# A nanobody against a Bathyarchaeota ferredoxin subunit

Target, the non-heme iron oxygenase ferredoxin subunit of a Candidatus Bathyarchaeota archaeon: MADQLHKNQSYAFGTSRDNRSQRETPNRLKTGASHSLAKLVKIAEKRDLTEGSGRVVNVEGRSIALFRVKDEYFALANVCLHRGGPLGEGSLNGSTITCPWHGWKFDVRTGSFTVIPTLKVTTYKVREQNGSVMVEIP

Starting nanobody (VHH, 117 residues): EVQLVESGGGLVQPGGSLRLSCVGSGRLSDFFLMGWYRQAPGQEPEFLARIFNTGITEYADSVKGRFTISRDLAKSTVYLQMDYLKPEDTAVYYCNAFHPDTGYLAWGQGTQVTVSS

Co-folded model of the target and the binder:
Amino acid sequence: MADQLHKNQSYAFGTSRDNRSQRETPNRLKTGASHSLAKLVKIAEKRDLTEGSGRVVNVEGRSIALFRVKDEYFALANVCLHRGGPLGEGSLNGSTITCPWHGWKFDVRTGSFTVIPTLKVTTYKVREQNGSVMVEIP
Amino acid sequence: EVQLVESGGGLVQPGGSLRLSCVGSGRLSDFFLMGWYRQAPGQEPEFLARIFNTGITEYADSVKGRFTISRDLAKSTVYLQMDYLKPEDTAVYYCNAFHPDTGYLAWGQGTQVTVSS
């Protein structure tokens, strides 16, 4: 049982992204409107983001951390689970971002906190269009 | 170093209840979160429940409605109330705690729960 801090990540089965601010929609079951899709919003040009780097983009009231790793793009909420530090301003090493405030580390591909992988920051789906990087905003 | 000690395991019939306790050597408010996991022989550990320093709780779908995590800050103790137990709940149950300042994830030694008719 001394298997603390392990790569044995089977306890990652319980993912939780419960940041549902659904209180405002009066009732989560009343979305009868044909709200057909998440909105696709441009957040960067591909050429403006250096390989192995990240940046912060603010769009529609959301602070988003955007990363480029091996010519793929990943987007997380720019809010560290610890105390809200700006993940997009951290140090990126491979696919691991280190928060600049207290050094918490997250996998940019999944949003998972490395010490407790079932604990995740919000991720956004990223699409590339005509040299632009787009994100799906719910 | 933070020490965690689980207790409250034992043999129980299907449909019964048990309450597990996890006593920590420090203040519970010093941990970002504490949680419960279980592991049956030959299987991977399974997340069950956690409670954050804010008091917010989260549960695995497999135990929602049957298990309840709670805490007593004065006693530095986290509890797992387990109701409507089934044979498939048989496992060693572990608590853990994550200390945000040290980055340390501590685990207890485990307590056996056996549900058998």

The site on the target consists of W104, in a strand, and the loop residues F13, L81, H82, F113, V115, I116, T118 and L119. Numbering runs sequentially along each chain, with no antibody scheme. All structures and binding effects here are model predictions, not measurements. Every mutation is in the binder, and each candidate is made from, and compared with, the best design so far.

## CDR2 and target L119

The binder with F52I and E58Q is predicted to underperform the starting design. In CDR2, F52 originally rests on target L119, while E58 has no steady partner. The candidate cannot be placed confidently. Losing the aromatic ring may matter, but the two mutations are not separated here.

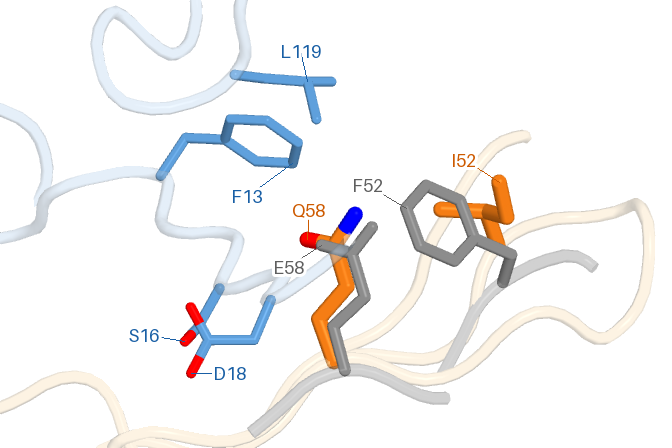
F52I and E58Q near target F13, S16, D18 and L119, with old side chains gray, new ones orange and target residues blue. Dashes in these pictures mark polar contacts in a single prediction; the text goes by what most predictions agree on, which may be fewer bonds.

Modeling suggests that, with T54G and T57L, the binder loses affinity. Neither CDR2 threonine has a stable target contact, and the candidate's pose is uncertain, so contacts do not explain the loss.

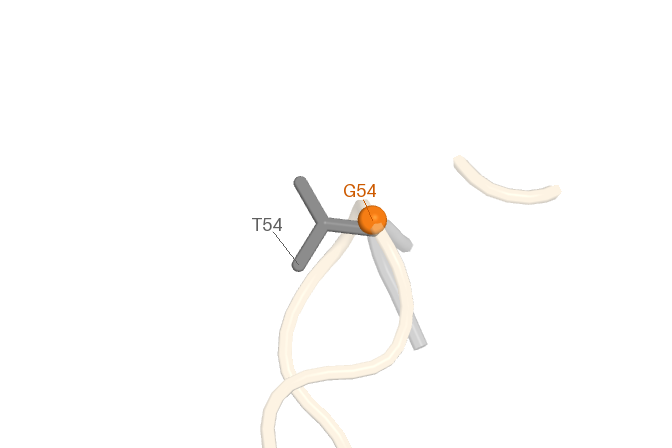
T54G, with no target residue close enough to draw.

## CDR1 and CDR3 around target H82 and W104

F98W, applied to the starting design, yields a looser predicted binder. F98 in CDR3 lies against four target residues: W104, F113, V115 and I116. With tryptophan, no reliable pose emerges, perhaps because the larger ring does not fit among them.

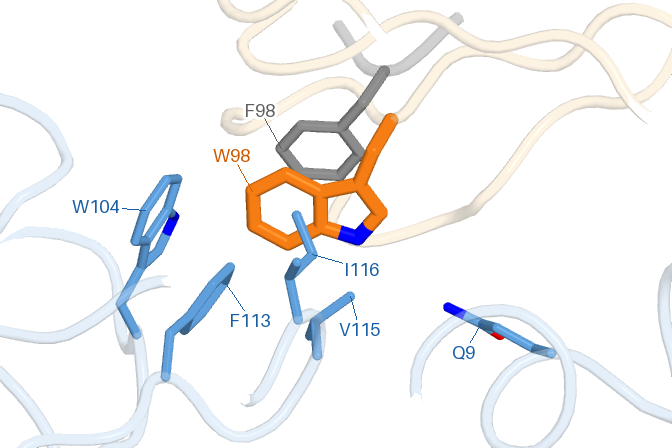
F98W with target W104, F113, V115 and I116.

When F32I is introduced, predicted binding weakens. F32 in CDR1 meets target H82 and W104, and the isoleucine version has no dependable placement. A flat ring probably suits these two aromatic partners better than a branched chain does.

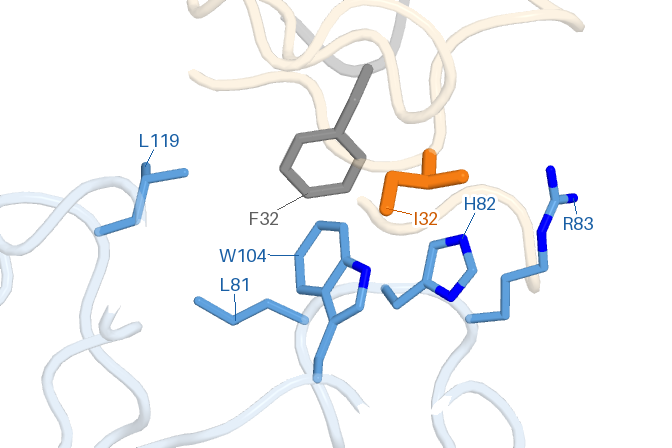
F32I with target L81, H82, R83 and W104.

The binder with P100L is expected to bind less well. P100 in CDR3 touches target H82, whereas the model cannot settle on a pose with leucine. The longer side chain may be awkward at this spot.

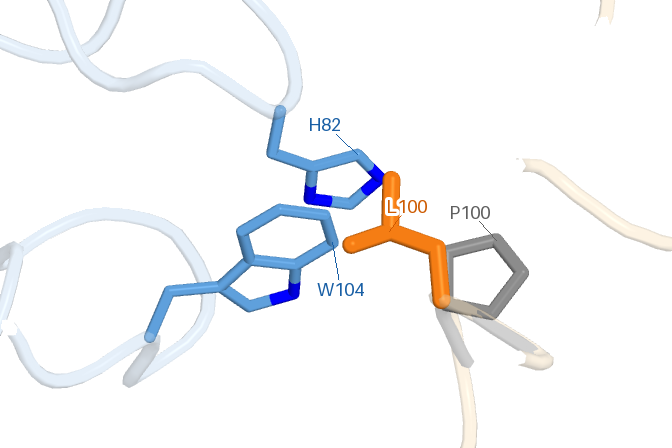
P100L with target H82 and W104.

## CDR2 and CDR3 along the target's loops

Modeling suggests that the binder retains its affinity with T54N. The pose shifts, but neither threonine nor asparagine engages the target steadily from this CDR2 position. The mutation is not kept.

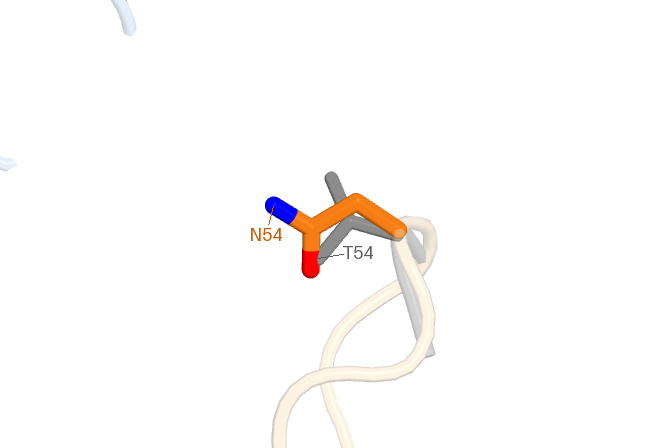
T54N, with no target residue close enough to draw.

F98A and Y104T together yield a looser predicted binder, with an uncertain pose. Alanine removes the ring that meets target W104, F113, V115 and I116, while the binder's Y104, also in CDR3, has no steady contact to lose. F98A is the likelier cause, though it is not tested alone.

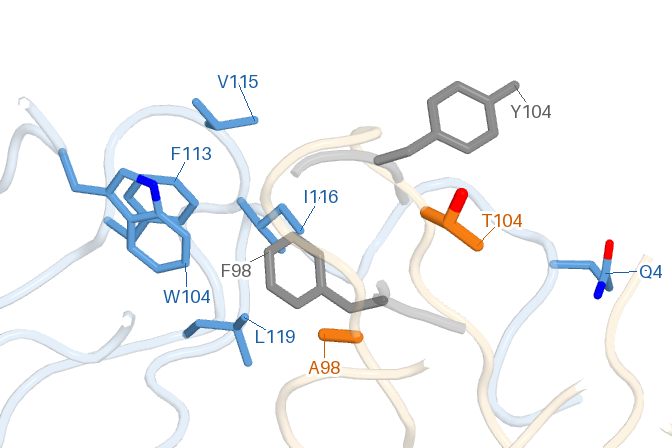
F98A and Y104T with target W104, F113, V115 and I116.

When R50N is introduced, computed binding weakens and the pose becomes unreliable. R50 in CDR2 hydrogen-bonds to both the backbone and the side chain of target T118. Asparagine can also donate hydrogen bonds, but is probably too short to make these.

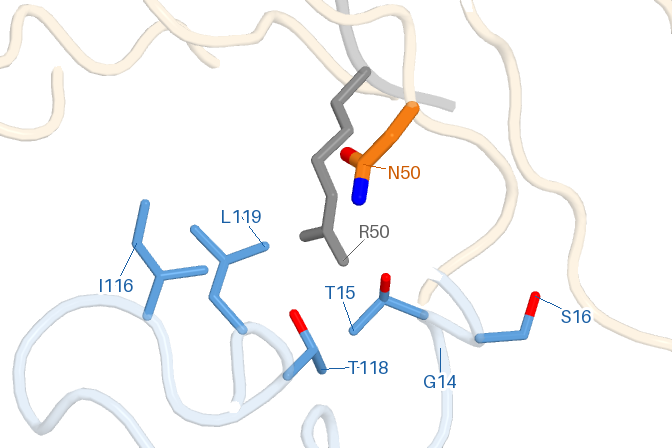
R50N with target I116, T118 and L119.

The binder with L28P and G103M is predicted to outbind the starting design by a wide margin. Position 28 in CDR1 has no steady contact before or after. In CDR3, G103 only grazes target V115, but in the shifted pose M103 lies against target W104 and F113. Flexible, nonpolar methionine suits these rings and plausibly supplies the gain, although a contribution from proline cannot be excluded. Both mutations carry forward in the new best design so far.

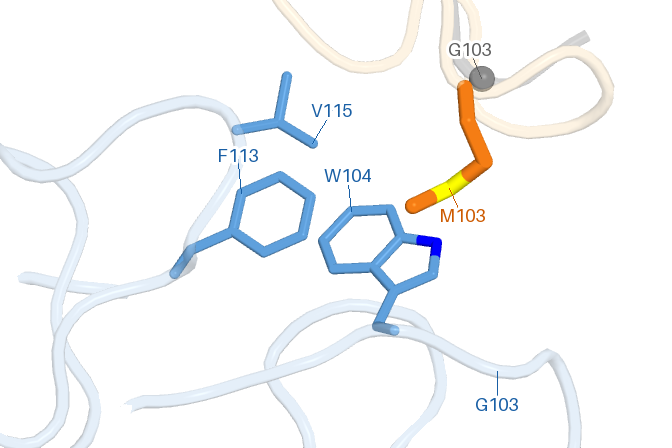
Binder G103M with target G103, W104, F113 and V115.

## The rim of the interface

Modeling suggests that affinity holds with E58Q alone. E58 now brushes target L119, and Q58 brushes both L119 and F13. The pose moves and framework F47 gains contact with target F13, without a clear benefit, so E58 stays. This tolerance points to F52I in the earlier pair, though the background differs.

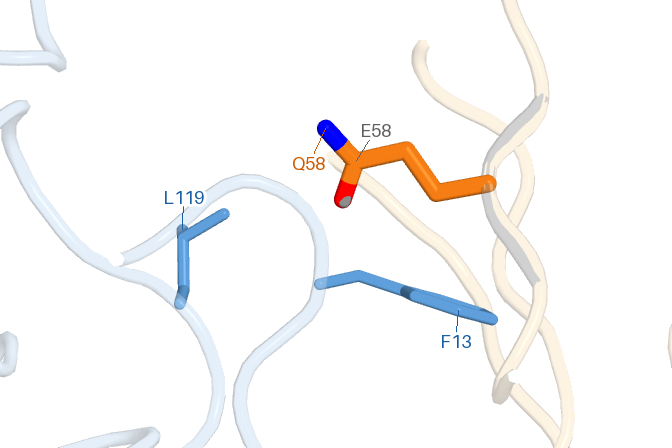
E58Q with target F13 and L119.

N53R and T54L, applied together, yield a binder predicted to be equivalent to the best design so far. Neither CDR2 position has a steady contact beforehand. In the altered pose, L54 still has none, and R53 sits near target R83. These like charges could repel, but no net penalty appears. Neither mutation is kept.

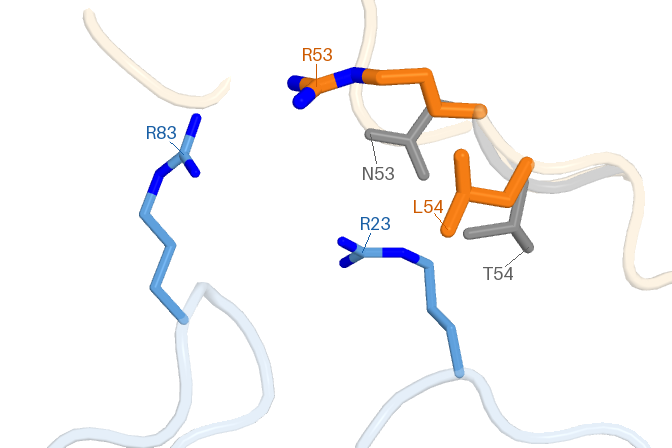
N53R and T54L with target R23 and R83.

When T57L and H99Q are introduced, predicted binding improves. Neither position 57 in CDR2 nor position 99 in CDR3 contacts the target steadily, before or after. As the pose shifts, binder P100 leaves target H82 and binder L105 leaves target V115. The contacts do not account for the gain, and neither mutation can be credited alone. Both join the best design so far.

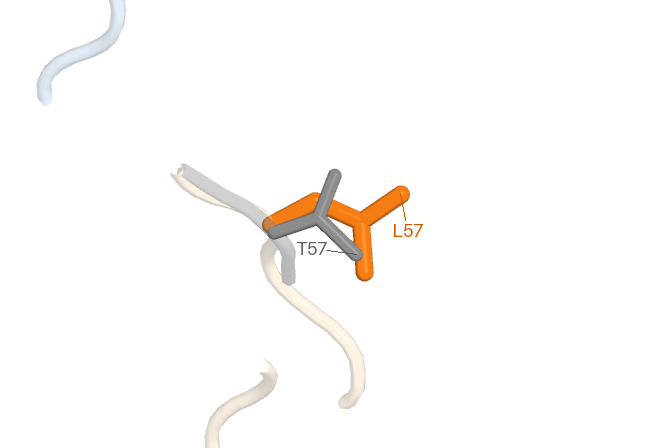
T57L, with no target residue close enough to draw.

## CDR2 around target T118

The binder with R50G and F52S is predicted to fall far short of the best design so far. At this stage R50 hydrogen-bonds to target T118 and, like F52, leans on target L119. Glycine and serine are presumably too small to replace those contacts, and the model finds no convincing pose.

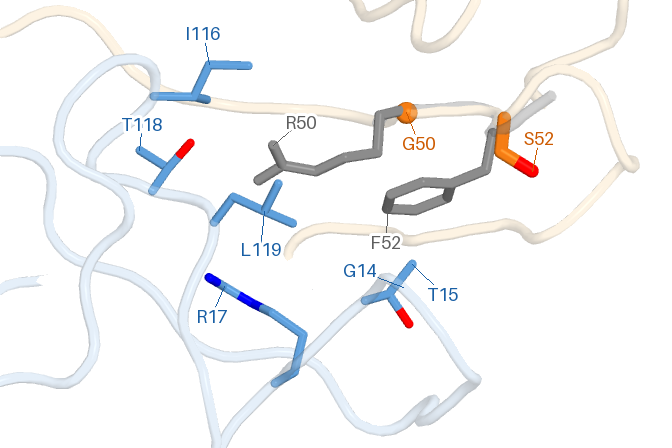
R50G and F52S with target I116, T118 and L119.

Modeling suggests that I56Q preserves affinity. The pose changes, but this CDR2 position has no lasting target contact with either the nonpolar or the polar side chain. I56 stays.

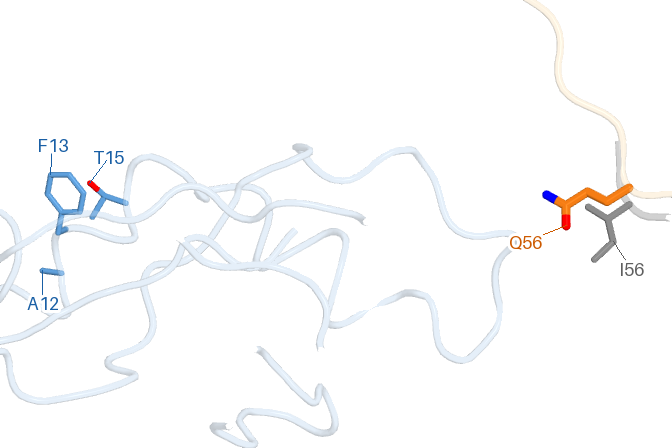
I56Q with target A12, F13 and T15.

## The hydrophobic patch from target W104 to I116

F98L yields a looser predicted binder. Leucine keeps target W104, F113 and I116 but loses V115. In the shifted pose, binder P100 regains target H82 and forms a backbone hydrogen bond to target W104, and binder L105 regains V115. However, framework Y37 loses its hydrogen bond to target T118, and R50 comes off target L119. Phenylalanine seems to fit this patch better than either larger or smaller replacements.

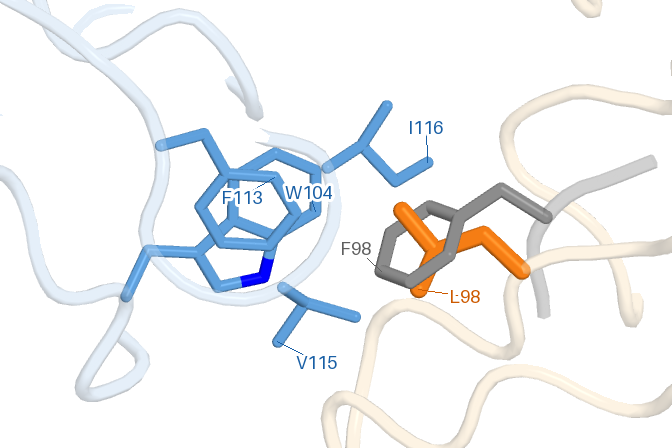
F98L with target W104, F113, V115 and I116.

When F32V and M103R are introduced, predicted binding weakens sharply, and the binder cannot be placed reliably. F32 covers target H82 and W104, and M103 covers target W104 and F113. Shrinking one and charging the other probably disrupts the packing around that tryptophan, though their separate effects are unknown.

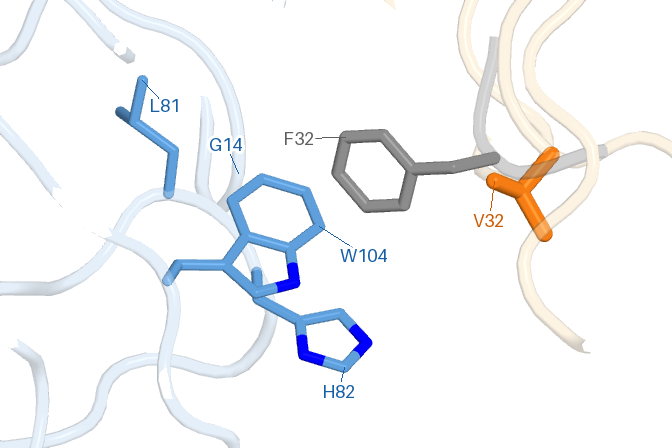
F32V with target L81, H82 and W104.

The binder with L33Y is expected to bind far less well than the best design so far. L33 in CDR1 makes a nonpolar contact with target I116. Tyrosine leaves the pose unresolved, suggesting little room for its ring and hydroxyl.

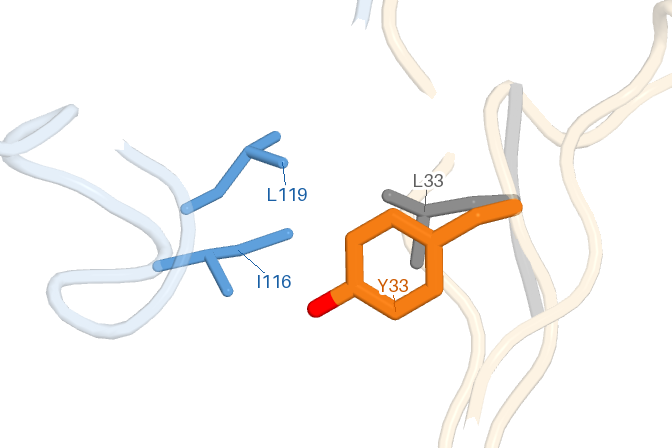
L33Y with target I116 and L119.

Modeling suggests that the binder gains affinity with P100V, which is kept. P100 by now rests on target W104, and valine keeps that partner in a shifted pose. The contacts alone do not explain the gain. Compact valine may fit where the longer leucine did not, but leucine was tried in a different background.

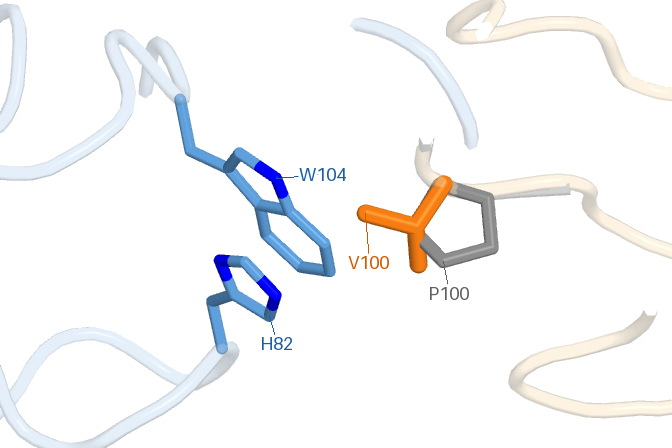
P100V with target H82 and W104.

## The resulting interface

The best design overall carries L28P, T57L, H99Q, P100V and G103M. It is predicted to bind far better than the start, with moderate confidence in the modeled interface.

Final sequence: EVQLVESGGGLVQPGGSLRLSCVGSGRPSDFFLMGWYRQAPGQEPEFLARIFNTGILEYADSVKGRFTISRDLAKSTVYLQMDYLKPEDTAVYYCNAFQVDTMYLAWGQGTQVTVSS

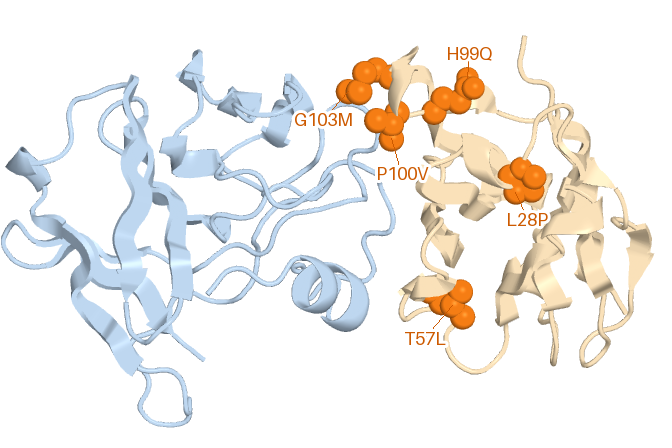
The final complex, with the target pale blue, the binder pale orange and side chains that differ from the start as orange spheres.

The predictions favor close nonpolar packing around target W104. On the binder, that means phenylalanine at 32, which also meets target H82, phenylalanine at 98, which also meets target F113, V115 and I116, and compact valine at 100. Methionine at 103, favored as part of a pair, reaches target W104 and F113. Binder L33 and L105 cover target I116.

Along the neighboring loop, the predictions favor the long hydrogen-bond donor R50 for target T118, with R50 and aromatic F52 against target L119. From the framework, Y37 hydrogen-bonds to target T118, F47 touches target F13 and T118, and A60 touches target F13, though none of these three is varied.

Binder positions 53, 54, 56 and 58 accept some changes with no predicted gain. The models argue against shortening R50, resizing F98, replacing the ring of F32 or putting a bulky aromatic at 33. On the weaker evidence of paired mutations, they also discourage removing the ring at 52 or placing a positive charge at 103.